# Fitting a minibinder to a phosphatase

A lysine projects from one helix of the target, a phosphatase from unclassified Gammaproteobacteria, offering a positive charge on a greasy stem. Nearby lie a strand and the loop that follows it.

Target sequence: MSENIRENFEDLGGKFITEFSVLIKNLECINTLIFDWDGVFNSGIKSLDEGNGFNESDAMGINMLRFALWLKNKRLPRAIIVTGEKNSLAENFAKREHFNSIYSGVKNKSLVINKIRLAYNIDKKNIACFFDDINDVGMVKECGVRFLMRKDSSPLFERFIIQKEYCDYVSANSGASQGLREVSELFIGMIGLFSDVVENRANNTDQYKKYFLEREKVDTELFQTLITS

Starting 89-residue minibinder: NADVDRLMKQLVDIVKEAGKVKEFEALLDKIEATPDKEERSLKYQEFAKNNMNEEEQIRMMRVGVQLKERHGLKITKVIMEKAPAAAKQ

This is the structural model for those sequences.
């Protein structure tokens, strides 16, 4: 299973920067998911009237990942969005999916992640992050597993991240092409739960219903003014 | 609930140690005048940003996290219900 997974994602075009067996061990420690928004959930295109959108395939992937972690750890992972600009679509997505929080208007992501870690008493090793660009470099240094979303227009940044070992996996697909679905499937597969999450979700089992009820009780917090400069 | 009372006292002590009791009393007035709970939260966050250093902000965040995770309570609801009495001490 695990060698088949590695080959499948390499054949897709993904790149394992951290050795595969080490990455499996590191994923066992994860209980907190931190997402950038622009360029991760989408292409990063800005609209004056609307925020940047998202793809429902990515939303499903993330929900299955959260369910997998709930199955493994017997409690919900923390799910957090940290974004540089205020974005009503990101806020609405976080609320719809019952993420724990969204931090918007963030100028210094490393400072925000550090505050989150100290307030929640979370070790770096327990955090997986999903990022795409230069303003995320501070954040990735505060995280244990770091997924870079591929962006063909940024080959030098990708090289920089790889050379510095600031990521563990580079996706085959960009944020515009369901890279979050790709890395969600990878993560679930590497912790050995992909068949379980599909069967539970497809059959709406008692386990999935219990997870979903627990998820739905989370009241998403918006943070716009505690984080900056 | 005794734990909720203890957490509220921790918040008030942080504010007293920072010397910001008057600003906190002004926050209570703003929150009471604000019917939308998301706007209440933003006013609380603005208070912390404008009046507290980073260590104090983290301590306040921890109180809020503990109220939420242990009791399912928003910090702004608790300060509206309990802080006027605590602040008069």
């Amino acid at each position: 299973m695990s060698e088949n997974i590695r080959e499948n994602f390499e054949d897709l075009g993904g790149k394992f920067i951290t050795e595969f067996s080490v990455l499996i061990k590191n994923l066992e420690c994860i209980n907190t998911l931190i997402f950038d928004w622009d360029g991760v959930f989408n292409s990063g295109i800005k609209s004056l009237d609307e925020g940047n959108g998202f793809n429902e395939s990515d939303a499903m992937g993330i929900n299955m990942l959260r369910f997998a972690l709930w199955l493994k750890n017997k409690r919900l992972p923390r799910a957090i969005i940290v974004t540089g600009e205020k974005n009503s679509l990101a806020e609405n997505f976080a609320k719809r999916e019952h993420f724990n929080s969204i931090y918007s208007g963030v100028k210094n992501k490393s400072l925000v992640i550090n505050k989150i870690r100290l307030a929640y008493n979370i070790d770096k090793k327990n955090i997986a992050c999903f990022f795409d660009d230069i303003n995320d470099v501070g954040m990735v240094k505060e995280c244990g597993v770091r997924f870079l979303m591929r962006k063909d227009s940024s080959p030098l940044f990708e090289r920089f991240i790889i050379q510095k070992e600031y990521c563990d996996y580079v996706s085959a697909n960009s944020g515009a092409s369901q890279g979050l679905r790709e890395v969600s499937e990878l993560f679930i597969g590497m912790i050995g739960l992909f068949s379980d999450v599909v069967e539970n979700r497809a059959n709406n089992t008692d386990q999935y219903k219990k997870y979903f009820l627990e998820r739905e009780k989370v009241d998403t917090e918006l943070f716009q003014t505690l984080i900056t400069s | 609930n005794a734990d909720v009372d203890r957490l509220m006292k921790q918040l008030v002590d942080i504010v007293k140690e920072a010397g910001k009791v008057k600003e906190f009393e002004a926050l209570l007035d703003k929150i009471e005048a604000t019917p939308d709970k998301e706007e209440r939260s933003l006013k609380y966050q603005e208070f912390a940003k404008n009046n507290m250093n980073e260590e104090e902000q983290i301590r306040m965040m921890r109180v809020g996290v503990q109220l939420k995770e242990r009791h399912g309570l928003k910090i702004t609801k608790v300060i509206m219900e309990k802080a006027p009495a605590a602040a008069k001490q």

Structures and outcomes alike come from computation, with no assay behind them.

The binder's helix 3 follows the target strand around L222–Q224, while its helix 4 lies against target K115–Y120. Swapped positions always belong to the binder. Each mutant is built on, and compared with, the best design so far, called the reference.

## 1. L42Y+Q57D

True or false: L42Y+Q57D makes a weaker binder? False; predicted binding barely shifts. Y42 keeps leucine's contact with target Q224 and adds L222, while D57 turns a hydrogen bond to target K115 into a salt bridge. Lost packing on target T225 and L226 may offset these gains. The start remains the reference.

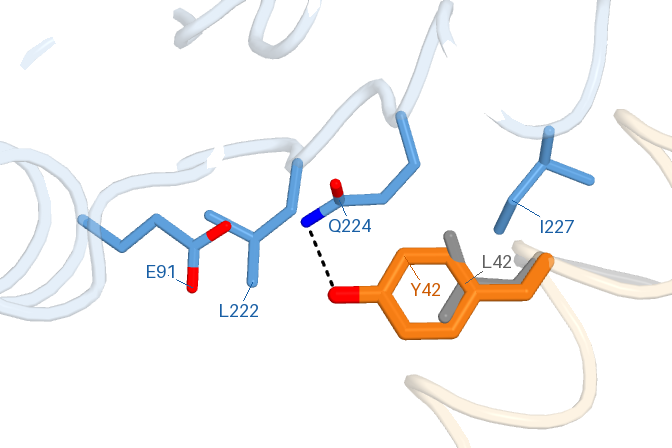
L42Y beside target L222 and Q224, with the old side chain gray, the new one orange and target residues blue. Each close-up shows one of several predicted models, with close polar atoms joined by dashes; the text counts only contacts that most of the models share.

## 2. S41M+M61L+V65Y+K68R

Does S41M+M61L+V65Y+K68R render the binder less effective? Yes, far less in the prediction, which finds no reliable placement for it. In the reference, M61 and V65 rest against target A119 and Y120. Tyrosine may be too bulky for valine's space, though no swap can be singled out.

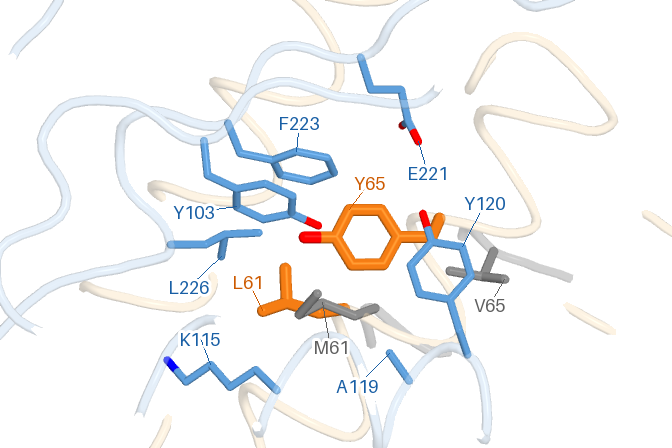
M61L+V65Y laid onto the reference pose, near target A119 and Y120.

## 3. E38D+E46S+K49F+I58L

Does E38D+E46S+K49F+I58L sacrifice binding strength? No, modelled strength is preserved, and the reference stands. D38 still pairs with target K95, and L58 keeps target L118 while shifting from K115 to A119. F49 gives up lysine's packing against target T225, which E46 only grazes before becoming serine.

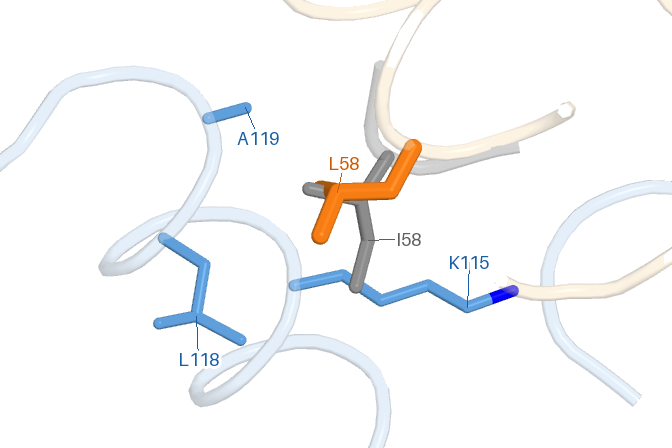
I58L beside target K115, L118 and A119.

## 4. S41H+E46K+E54M+V65I

True or false: S41H+E46K+E54M+V65I weakens binding? True, predicted binding is far weaker. Methionine removes a negative charge beside target K115, and histidine adds bulk where S41 skims target L222. Either could hurt, but the mutant's position is too uncertain to reveal new contacts.

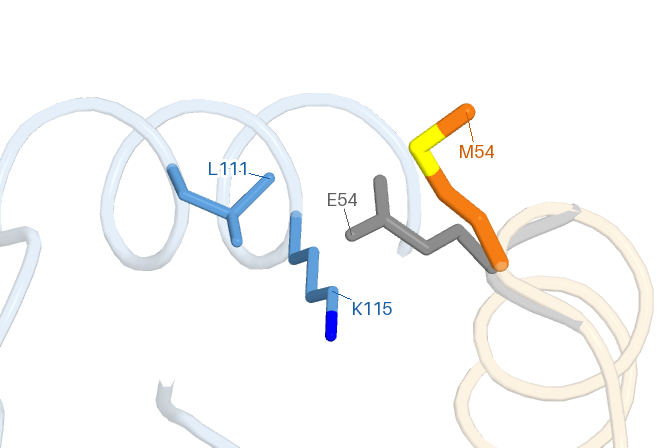
E54M superimposed on the reference pose, near target L111 and K115.

## 5. E38D+Q45N+E54T+E69A

Is the binder less effective with E38D+Q45N+E54T+E69A? Yes, it is computed to be much less so, and no trustworthy complex emerges. In the reference, Q45 hydrogen-bonds to the backbone of target L222, Q224 and T225, which the shorter asparagine may fail to reach. Alanine also cannot replace E69's salt bridge to target R78.

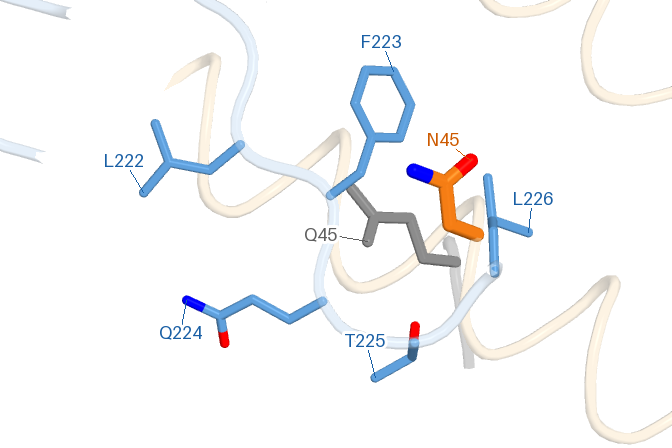
Q45N placed on the reference pose, along target L222–L226.

## 6. A48I+E54D

Does A48I+E54D sacrifice binding strength? No, predicted strength improves, and this mutant becomes the reference. Where E54 simply leans on target K115, D54 also forms a salt bridge. A48 brushes target L226, whereas I48 has no lasting contact. The shorter acid probably positions its charge better, although the swaps are not tested separately.

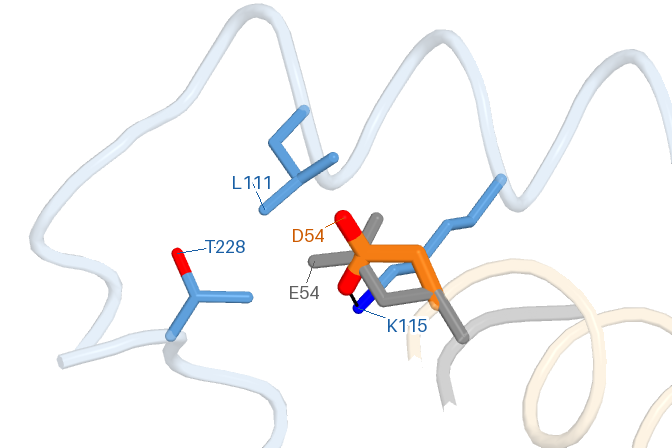
E54D with target L111, K115 and T228.

## 7. K49Q+A86L

True or false: K49Q+A86L makes a weaker binder? False; computed binding hardly moves, and neither swap is kept. Q49 lies against target T225, as lysine does, and adds a hydrogen bond to its backbone, perhaps merely replacing one to water. Position 86 stays out of steady contact.

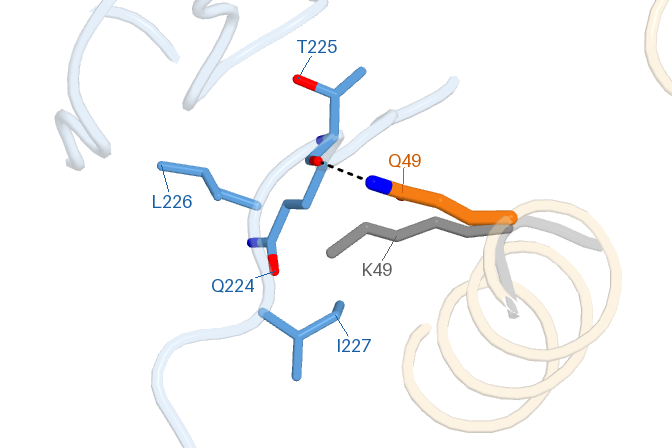
K49Q alongside target Q224–I227.

## 8. S41M+D54E+I58E+K68N

Does S41M+D54E+I58E+K68N leave the binder less effective? Yes, by a wide predicted margin, with no dependable bound arrangement. The swaps disturb D54 and K68, which in this reference pair with target K115 and E221. They also put a charge where I58 meets the greasy target L118, plausibly a costly mismatch.

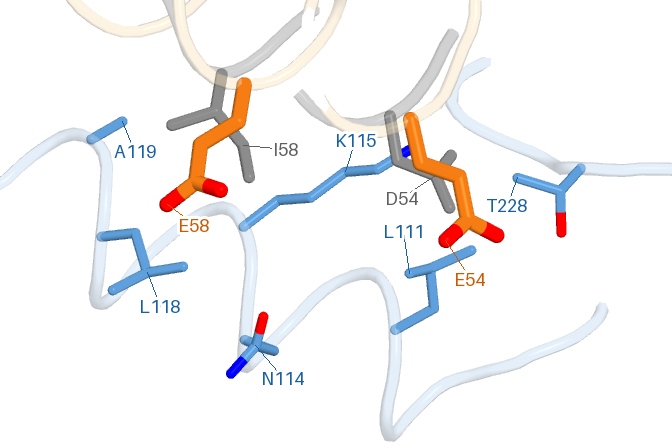
I58E+D54E overlaid on the reference pose, near target K115 and L118.

## 9. E38D+K49Q

Does E38D+K49Q cost binding strength? No, expected strength holds, and the reference is unchanged. D38 retains the salt bridge to target K95 and touches L222, while Q49 stays against target T225. Binder K37 gains a bridge to target D219 without evident benefit.

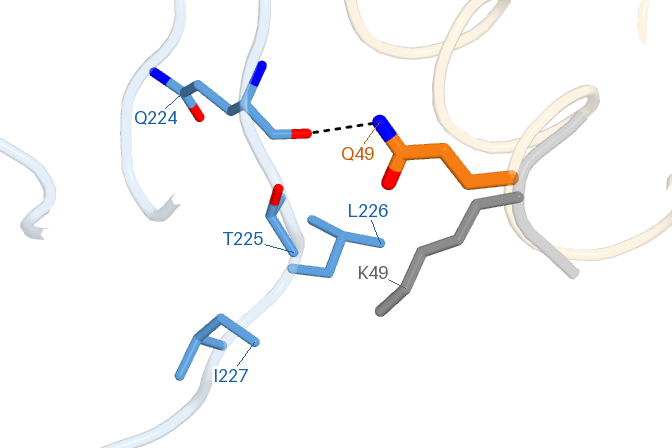
K49Q near target T225 and its neighbours.

## 10. I48A+I58T+K68R+T76V

True or false: I48A+I58T+K68R+T76V weakens binding? True, modelled binding falls. R68 keeps the bridge to target E221 and adds a hydrogen bond to the D219 backbone, while positions 48 and 76 remain disengaged. The smaller, more polar T58 holds target L118 but loses K115, a plausible source of the decline.

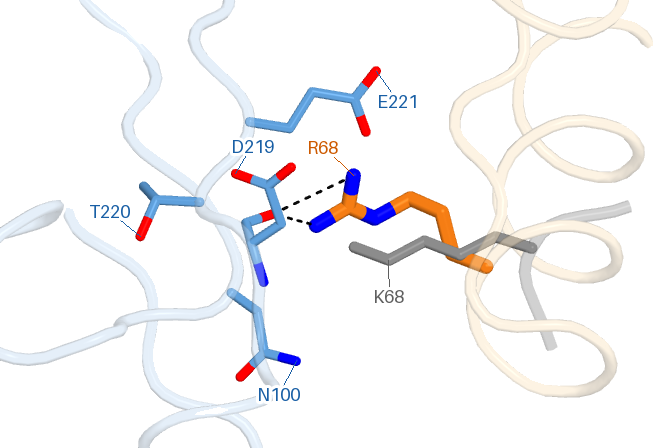
K68R beside target D219 and E221.

## 11. I58L+E69D

Does I58L+E69D render the binder less effective? Yes, far less, according to the prediction. L58 adds target A119 to its contacts and D69 still bridges to target R78, but binder D54 and M61 stop packing against target K115. Since mutant 3 tolerates I58L, suspicion falls on E69D or the combination. The contacts do not fully explain so large a drop.

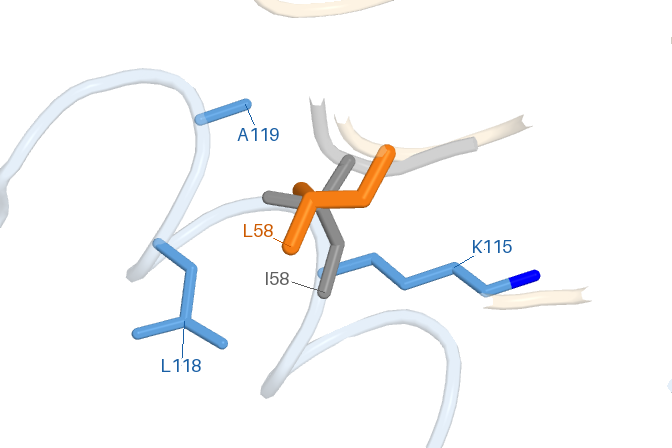
I58L among target K115, L118 and A119.

## 12. K49Q+N50K+Q57E+K74N

Does K49Q+N50K+Q57E+K74N sacrifice binding strength? No, computed strength rises, and all four swaps enter the new reference. E57 replaces a hydrogen bond to target K115 with packing and a salt bridge. Q49 leaves target T225 to hydrogen-bond with the backbone of Q224, L226 and I227, and both Q49 and K50 settle against target I227. N74 gives up lysine's bridge to target D219.

Earlier mutants carrying K49Q or an acid at 57 bring no gain, so the benefit may depend on the combination or on glutamate's longer reach.

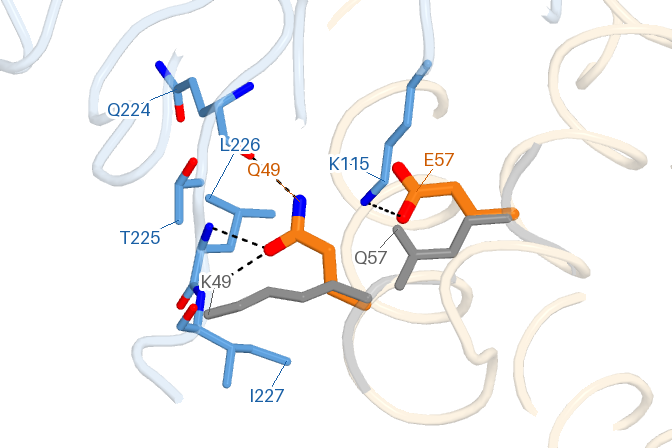
K49Q+Q57E with target K115 and Q224–I227.

## 13. I14V+E38D

True or false: I14V+E38D makes a weaker binder? True, it is predicted to be weaker. D38 keeps its pairing with target K95 and adds L222, but binder K50 slips off target I227. Position 14 has no steady target contact either way. Because mutants 3 and 9 tolerate E38D, valine may be loosening the binder's own packing.

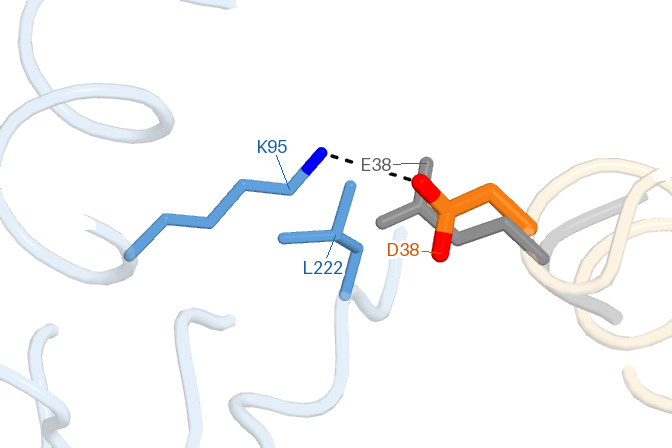
E38D beside target K95 and L222.

## 14. K22E+Q49E+K50L+D54E

Is the binder less effective with K22E+Q49E+K50L+D54E? Yes, modelled binding drops sharply. E54 loses aspartate's salt bridge and scarcely meets target K115. E49, lacking glutamine's hydrogen-bond donor, keeps only the backbone bond to target L226. L50 moves from target I227 to T228, and position 22 stays off the interface. Both helices seem to lose their grip.

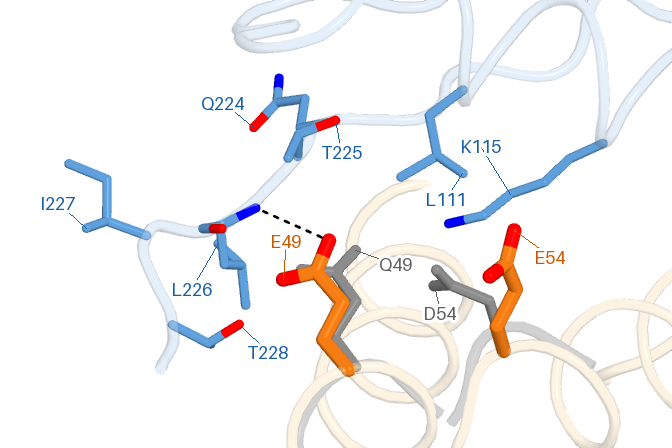
Q49E+D54E with target K115 and Q224–T228.

## 15. Q49M+E57Q+I58W+M61Y

Does Q49M+E57Q+I58W+M61Y sacrifice binding strength? Yes, predicted strength is lost. The rings broaden the packing: W58 adds target A119, and Y61 reaches target F223, L226 and I227 while hydrogen-bonding to Y103. However, M49 loses glutamine's backbone bonds, and neither Q57 nor D54 bridges to target K115. Extra bulk apparently cannot repay those polar losses.

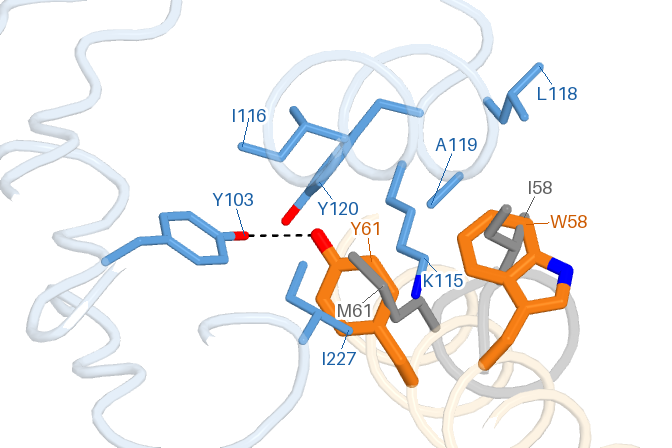
M61Y+I58W amid target Y103, K115, L118 and A119.

## 16. E38D+S41P

True or false: E38D+S41P weakens binding? True, computed binding declines. D38 now loses target K95, P41 loses serine's faint touch on target L222, and contacts from binder K37, Q49 and K50 also fall away. Since D38 keeps its bridge in other mutants, proline is the likelier cause, perhaps by distorting helix 3.

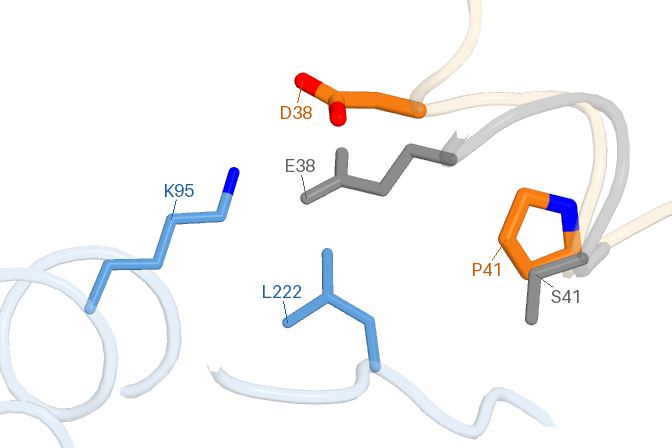
E38D+S41P near target K95 and L222.

## What the target asks of a binder

The best design is mutant 12, which carries A48I+K49Q+N50K+E54D+Q57E+K74N and is predicted to bind far better than the start.

Its sequence: NADVDRLMKQLVDIVKEAGKVKEFEALLDKIEATPDKEERSLKYQEFIQKNMNDEEEIRMMRVGVQLKERHGLNITKVIMEKAPAAAKQ

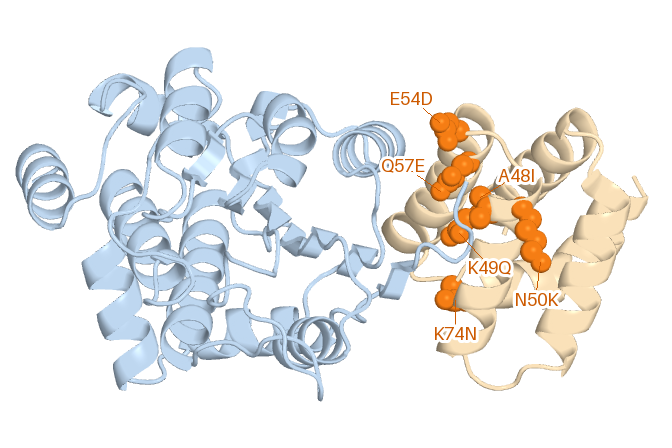
The final complex, with the target pale blue, the binder pale orange and side chains that differ from the start as orange spheres.

On helix 4, the predictions favor surrounding target K115 with acids, aspartate at 54 and glutamate at 57. Hydrophobic binder residues I58, M61 and V65 cover that lysine's stem and target L118–Y120. Around them, binder R62 bonds to the backbone of target L118, while binder K68 and E69 pair with target E221 and R78.

On helix 3, they favor glutamines at 45 and 49 to bond with the target backbone, supported by binder L42 and K50 against target Q224 and I227. Lysine at 37 and an acid at 38 complement target D219 and K95.

The predictions argue against proline in helix 3, polar residues at 58, shorter side chains at 45 or 69, and trading salt bridges for bulk. Each of these cautions is inferred from swaps made in combination.